# Fitting a minibinder to a DUF2849 domain-containing protein

The surface covered by this 70-residue helical minibinder ran across strands, loops and helical segments of its target, a bacterial DUF2849 domain-containing protein. It offered a mixture of hydrophobic side chains, charged groups and exposed backbone.

Target sequence: MKPTAQQILTANHLLSGDVVFRAADGEWVADVDRAEVLSGKDTIDAALQKGMADIDRCLVVAVEAIDVKVEDGHVVPLRLRERIRANGPTIKADHRADLRPF

Starting binder: SMSIKELIEEAKKMLKKLSPKMIVKRTYMRYLISYIEEYEKNGLDAKELEAEYYELVEEAEKEEEKLKNQ

At the start, the binder's second helix made most of the contacts, reaching from target Asn12 and Gly17, past Ile84 and Pro89, to Phe102. A script chose substitutions one at a time, each made on the best design so far. All structures and binding effects here were computed, and none was measured in a laboratory.

Mutant 1. Changing binder glutamate 52 to tyrosine loosened the predicted grip. Glu52, on the third helix, had no stable contact with the target, and the mutant could not be placed reliably, so the contacts did not explain the loss.

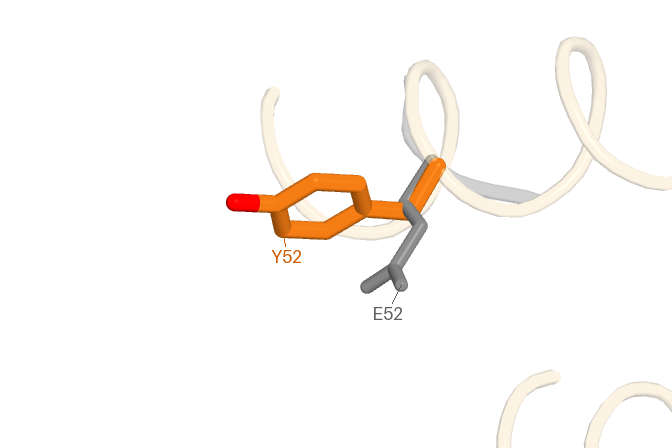
Glutamate 52 to tyrosine, with the old side chain gray and the new one orange; target residues, blue in these close-ups, were too distant to draw here. Throughout, dashed lines are the polar contacts of just the one model drawn; only those that persist from model to model count as bonds in the text.

Mutant 2. Changing glutamate 38 to phenylalanine yielded a binder expected to grip far less firmly than the best design so far. Glu38, on the second helix, had only grazed target Thr90, and the mutant had no dependable docking position. A large hydrophobic ring may have been a poor replacement for a water-loving acid.

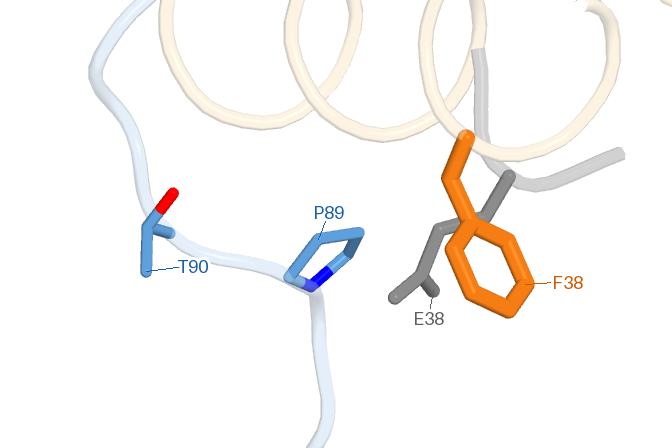
Glutamate 38 to phenylalanine, beside target Pro89 and Thr90.

Mutant 3. As I read the prediction, binder glutamate 38 to tyrosine was a large loss for binding. The light touch on target Thr90 again gave way to an uncertain placement. Adding a hydroxyl to the ring offered no rescue, suggesting that bulk or the missing charge was the trouble.

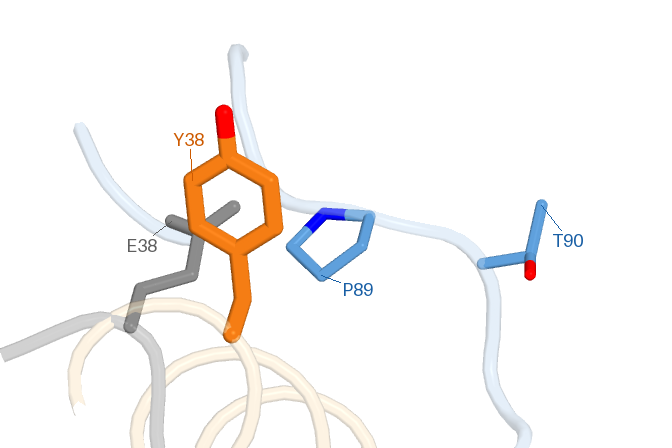
Glutamate 38 to tyrosine, beside target Pro89 and Thr90.

Mutant 4. For this binder, methionine 29 to asparagine greatly hindered modelled binding. Met29, on the second helix, had rested against target Phe102, whereas the mutant found no convincing fit. Flexible, nonpolar methionine suits an aromatic neighbour, and a short polar amide probably could not stand in for it.

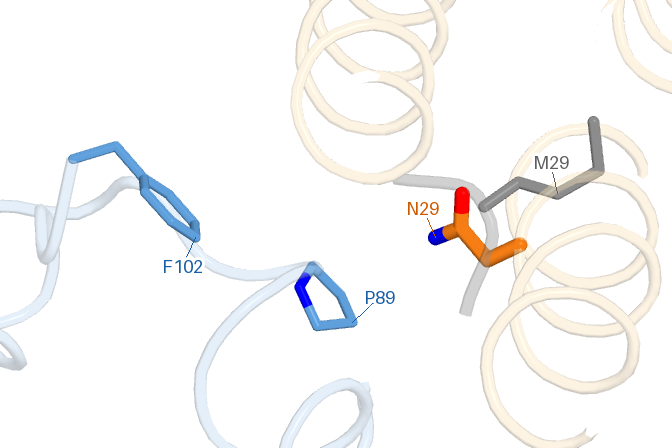
Methionine 29 to asparagine, with target Pro89 and Phe102.

Mutant 5. With binder arginine 30 changed to lysine, the predicted grip tightened. On the second helix, Arg30 had brushed target Asp18 and Pro89, while Lys30 brushed Pro101. Both side chains are positive, and such faint contacts left the gain unexplained. Lys30 was carried forward.

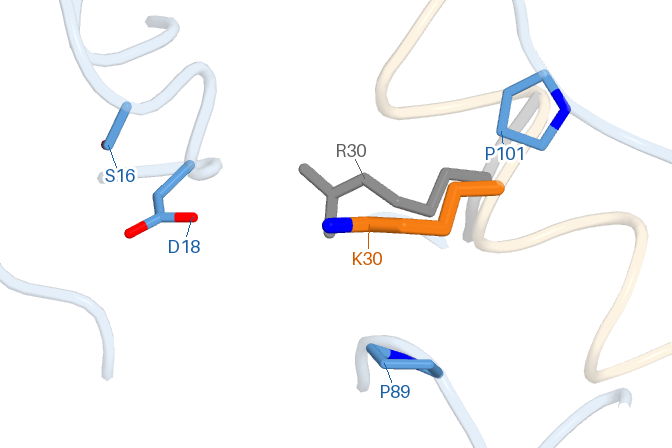
Arginine 30 to lysine, with target Ser16, Asp18, Pro89 and Pro101.

Mutant 6. Changing isoleucine 23 to lysine gave a binder computed to hold on far less firmly. Ile23, early in the second helix, had lightly touched target Asn12, His13, Leu14, Gly17 and Val61. The mutant's placement was uncertain, perhaps because a charge was hard to accommodate beside that partly hydrophobic patch. Ile23 stayed.

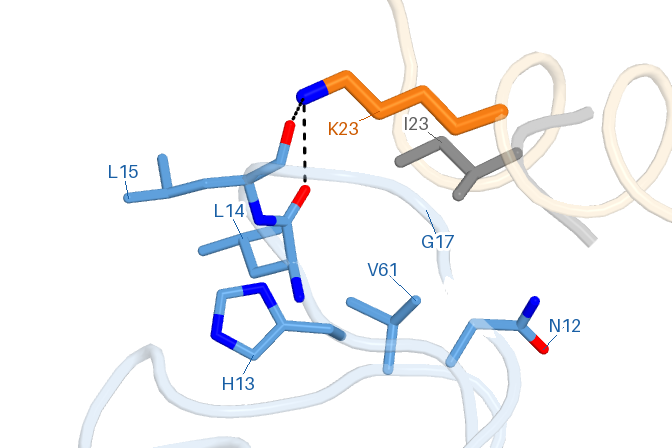
Isoleucine 23 to lysine, among target Asn12, His13, Leu14, Leu15, Gly17 and Val61.

Mutant 7. To my eye, binder leucine 32 to valine was a gain for predicted binding. Leu32, on the second helix, had just reached target Ile84; the shorter valine had no lasting contact, and the binder shifted. Its Glu52 and Glu59 formed salt bridges with target Arg81, and its Tyr35 met target Ile91, while its first helix gave up contacts with target Leu14, Leu15 and Cys58. The benefit plausibly came from this repositioning. Val32 was carried forward.

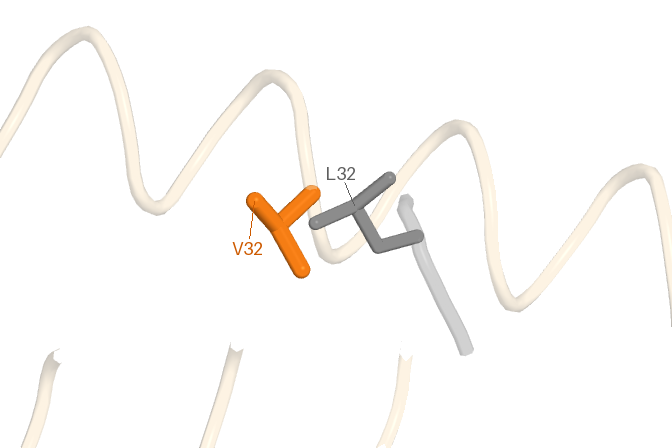
Leucine 32 to valine, with the old binder laid onto the new pose and no target residue near enough to draw.

Mutant 8. For this binder, tyrosine 28 to aspartate helped computed binding. Tyr28, on the second helix, had lain against target Arg81, Ile84 and Arg85. Aspartate gave up Ile84 but stayed against both arginines and formed a salt bridge with Arg85, so matching their positive charge seemed worth more than a ring. Binder Glu52 also gained contact with target Leu80, and binder Leu56 with target Arg81. This became the best design so far.

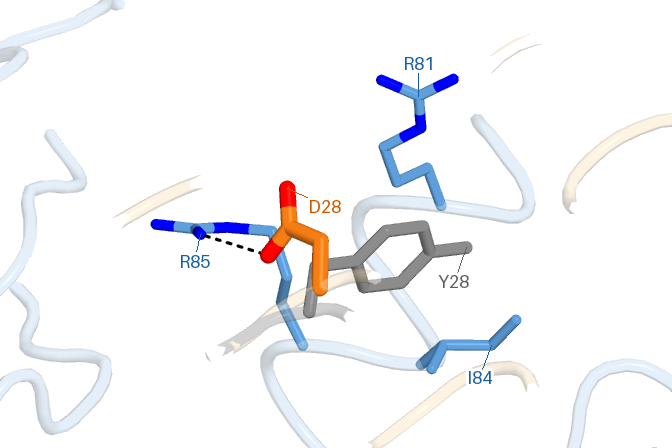
Tyrosine 28 to aspartate, with target Arg81, Ile84 and Arg85.

Mutant 9. Binder glutamate 52 to tyrosine, tried on the updated design, neither tightened nor loosened the modelled grip. Glu52 now touched target Leu80 and paired with Arg81. Tyrosine traded that salt bridge for packing against Arg81 and Ile84, apparently an even exchange. Elsewhere, binder Tyr35 reached target Phe102, and binder Leu56 left target Arg81. Glu52 stayed, but the contrast with mutant 1 showed that a substitution's effect can depend on the design around it.

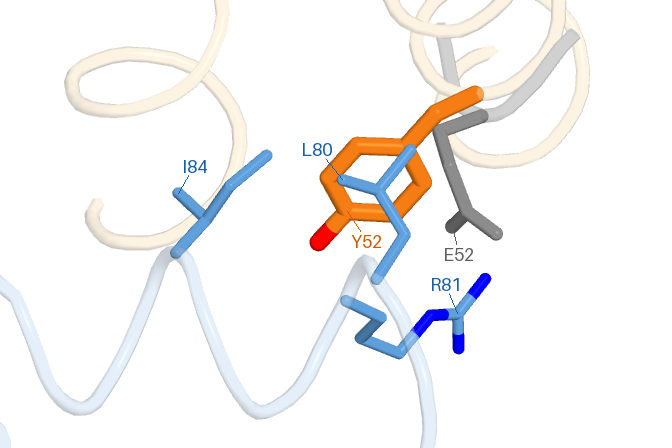
Glutamate 52 to tyrosine, with target Leu80, Arg81 and Ile84.

Mutant 10. Returning valine 32 to leucine yielded a binder predicted to grip more firmly than the best design so far. Val32 had by now settled against target Ile84, which leucine only skimmed. Binder Tyr31 lost its contact with Ile84 but gained a hydrogen bond to the backbone of target Val19, while binder Tyr35 and Tyr39 left target Pro101 and Phe102, respectively. The new bond may have outweighed those losses. Leu32 was kept, and since each residue had won once, neither looked inherently superior.

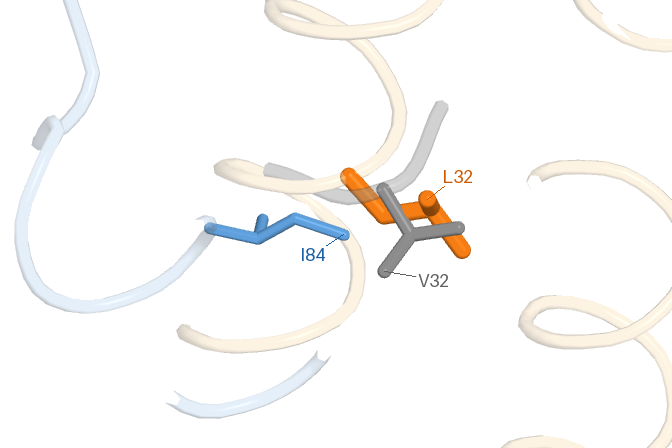
Valine 32 to leucine, beside target Ile84.

Mutant 11. The way I saw it, binder leucine 44 to glutamate was a loss for expected binding. From its loop, Leu44 had nestled against target Pro101 and Phe102. Glutamate instead made a salt bridge with target Arg100, and binder Tyr31 regained target Ile84. An ion pair competing with water probably could not repay the lost hydrophobic packing. Leu44 stayed.

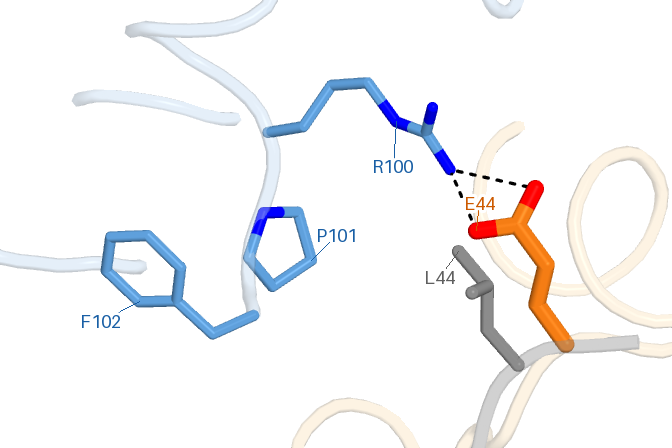
Leucine 44 to glutamate, with target Arg100, Pro101 and Phe102.

Mutant 12. For this binder, tyrosine 31 to glutamate severely hindered predicted binding. From the middle of the second helix, Tyr31 had fitted against target Val19, Arg85, Gly88 and Pro89 and hydrogen-bonded to the Val19 backbone. Glutamate made only glancing contacts there, though binder Glu52 picked up target Leu80. Even with an arginine nearby, this spot appeared to need a broad ring with a polar tip. Tyr31 stayed.

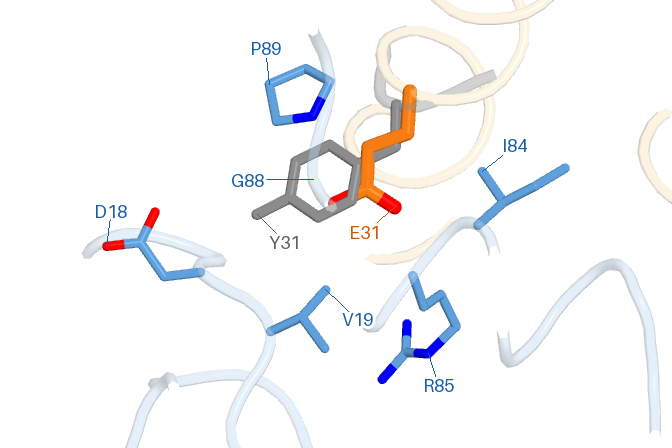
Tyrosine 31 to glutamate, among target Asp18, Val19, Ile84, Arg85, Gly88 and Pro89.

Mutant 13. Changing binder valine 24 to glutamate loosened the computed grip sharply. Val24, on the second helix, had leaned on target Asn12; glutamate lay against target Ala62, close to the similarly negative Glu64. The binder shifted, bringing its Pro20 and Ile23 onto target Val61, but also putting its Lys25 near target Arg81 and breaking its Tyr31 hydrogen bond. Repulsion between like charges likely contributed, and the substitution was dropped.

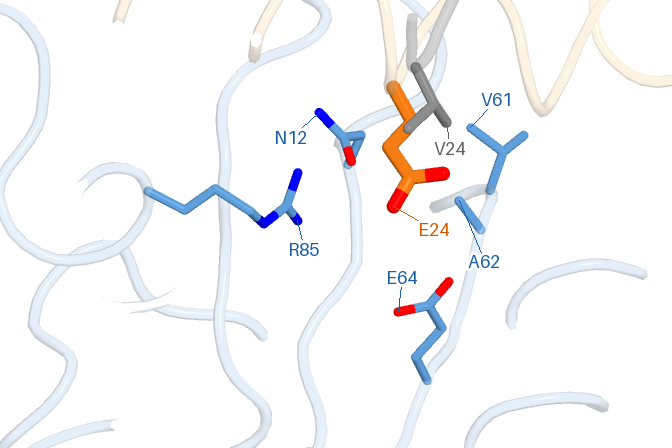
Valine 24 to glutamate, with target Asn12, Val61, Ala62, Glu64 and Arg85.

Mutant 14. Changing glutamate 38 to isoleucine produced a binder expected to hold far less firmly. By this stage Glu38 lay against target Ile91 and formed a salt bridge with Arg100, while isoleucine met Leu99 instead. The binder moved, gaining contacts with target Leu14, Val61 and Ile84, but its Tyr31 lost the hydrogen bond and its Tyr35 left target Asn87. The acid may have helped hold the helix in position, and it stayed.

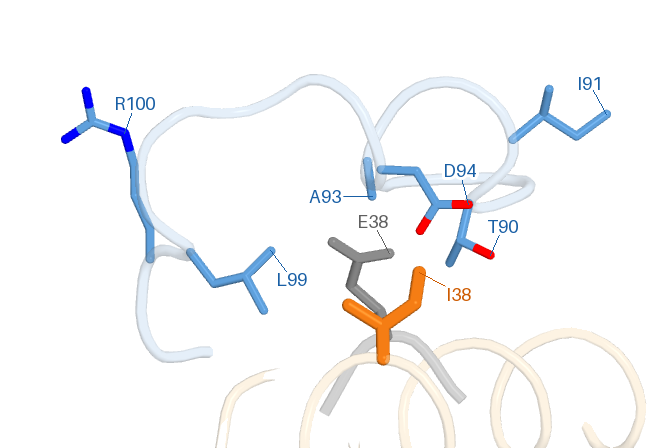
Glutamate 38 to isoleucine, with target Thr90, Ile91, Ala93, Asp94, Leu99 and Arg100.

Mutant 15. By my reading, binder glutamate 52 to arginine was a loss for modelled binding. The new side chain still touched target Arg81, but a salt bridge had become a meeting of positive charges. Binder Leu56 and Glu59 also lost their hold on Arg81, suggesting that repulsion unsettled the neighbouring contacts. Glu52 stayed.

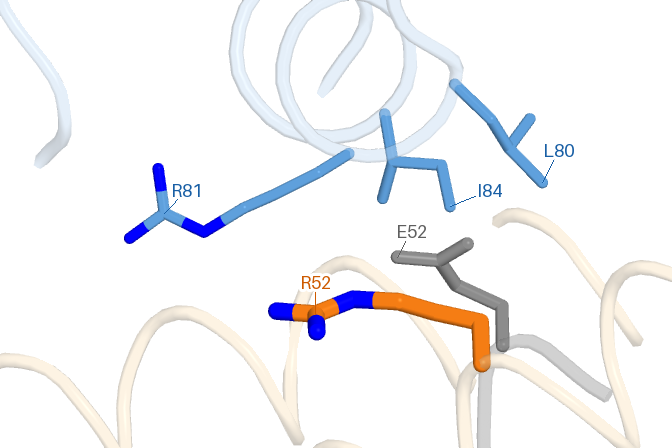
Glutamate 52 to arginine, with target Leu80, Arg81 and Ile84.

Mutant 16. For this binder, aspartate 28 to phenylalanine hindered predicted binding. Asp28 had by now formed salt bridges with target Arg81 and Arg85. Phenylalanine lay against those arginines and Ile84, much as the original tyrosine had, and binder Leu56 lost contact with Arg81. Charge again seemed more valuable here than aromatic bulk, and Asp28 stayed.

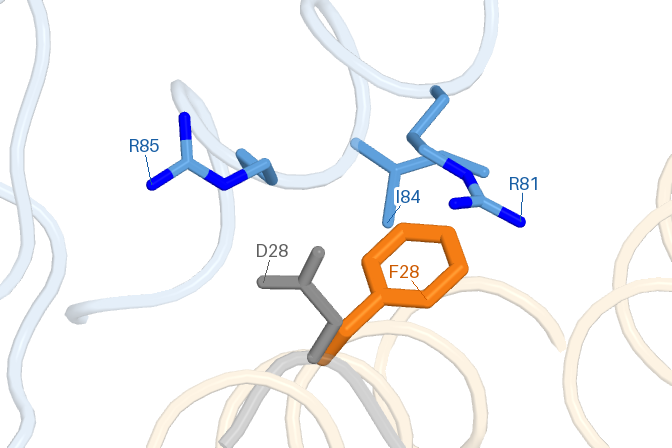
Aspartate 28 to phenylalanine, with target Arg81, Ile84 and Arg85.

The best design overall was mutant 10, which had a confidently modelled interface and was predicted to bind far better than the start. With position 32 restored, it differed only by tyrosine 28 to aspartate and arginine 30 to lysine.

Final binder: SMSIKELIEEAKKMLKKLSPKMIVKRTDMKYLISYIEEYEKNGLDAKELEAEYYELVEEAEKEEEKLKNQ

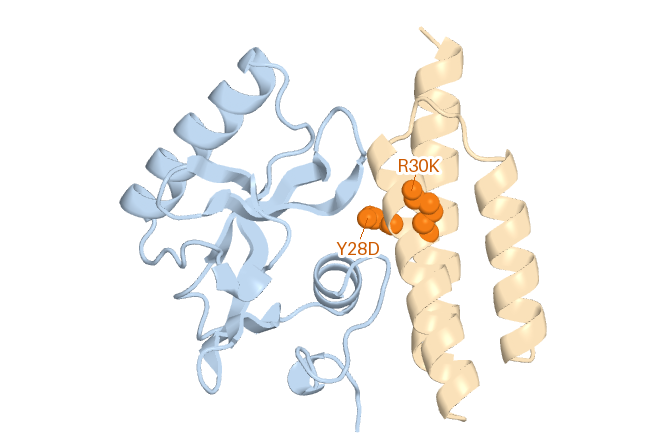
The whole final complex, with the target pale blue, the binder pale orange and the side chains that differ from the start as orange spheres.

Against this target, the predictions favored acids around target Arg81 and Arg85. Binder Asp28 paired with both, while Glu52 and Glu59 paired with Arg81 and Leu56 rested against it. Position 52 tolerated tyrosine in a later design. Binder Glu38 supplied another acid, facing target Arg100, and lysine was preferred to arginine at position 30 for no clear reason.

They also favored tyrosine at binder position 31, spanning target Val19 and Pro89, leucine at 44 against target Pro101 and Phe102, and a small uncharged valine at 24 beside target Asn12. Binder Thr27, Tyr35 and Glu48 completed the interface but were never varied. The changes to avoid, by these predictions, were glutamate at 24, 31 or 44, lysine at 23, arginine at 52, asparagine at 29, rings at 28, and aromatic or hydrophobic side chains at 38. A new acid paid off where it met the target's paired arginines, but a nearby positive charge alone was not enough.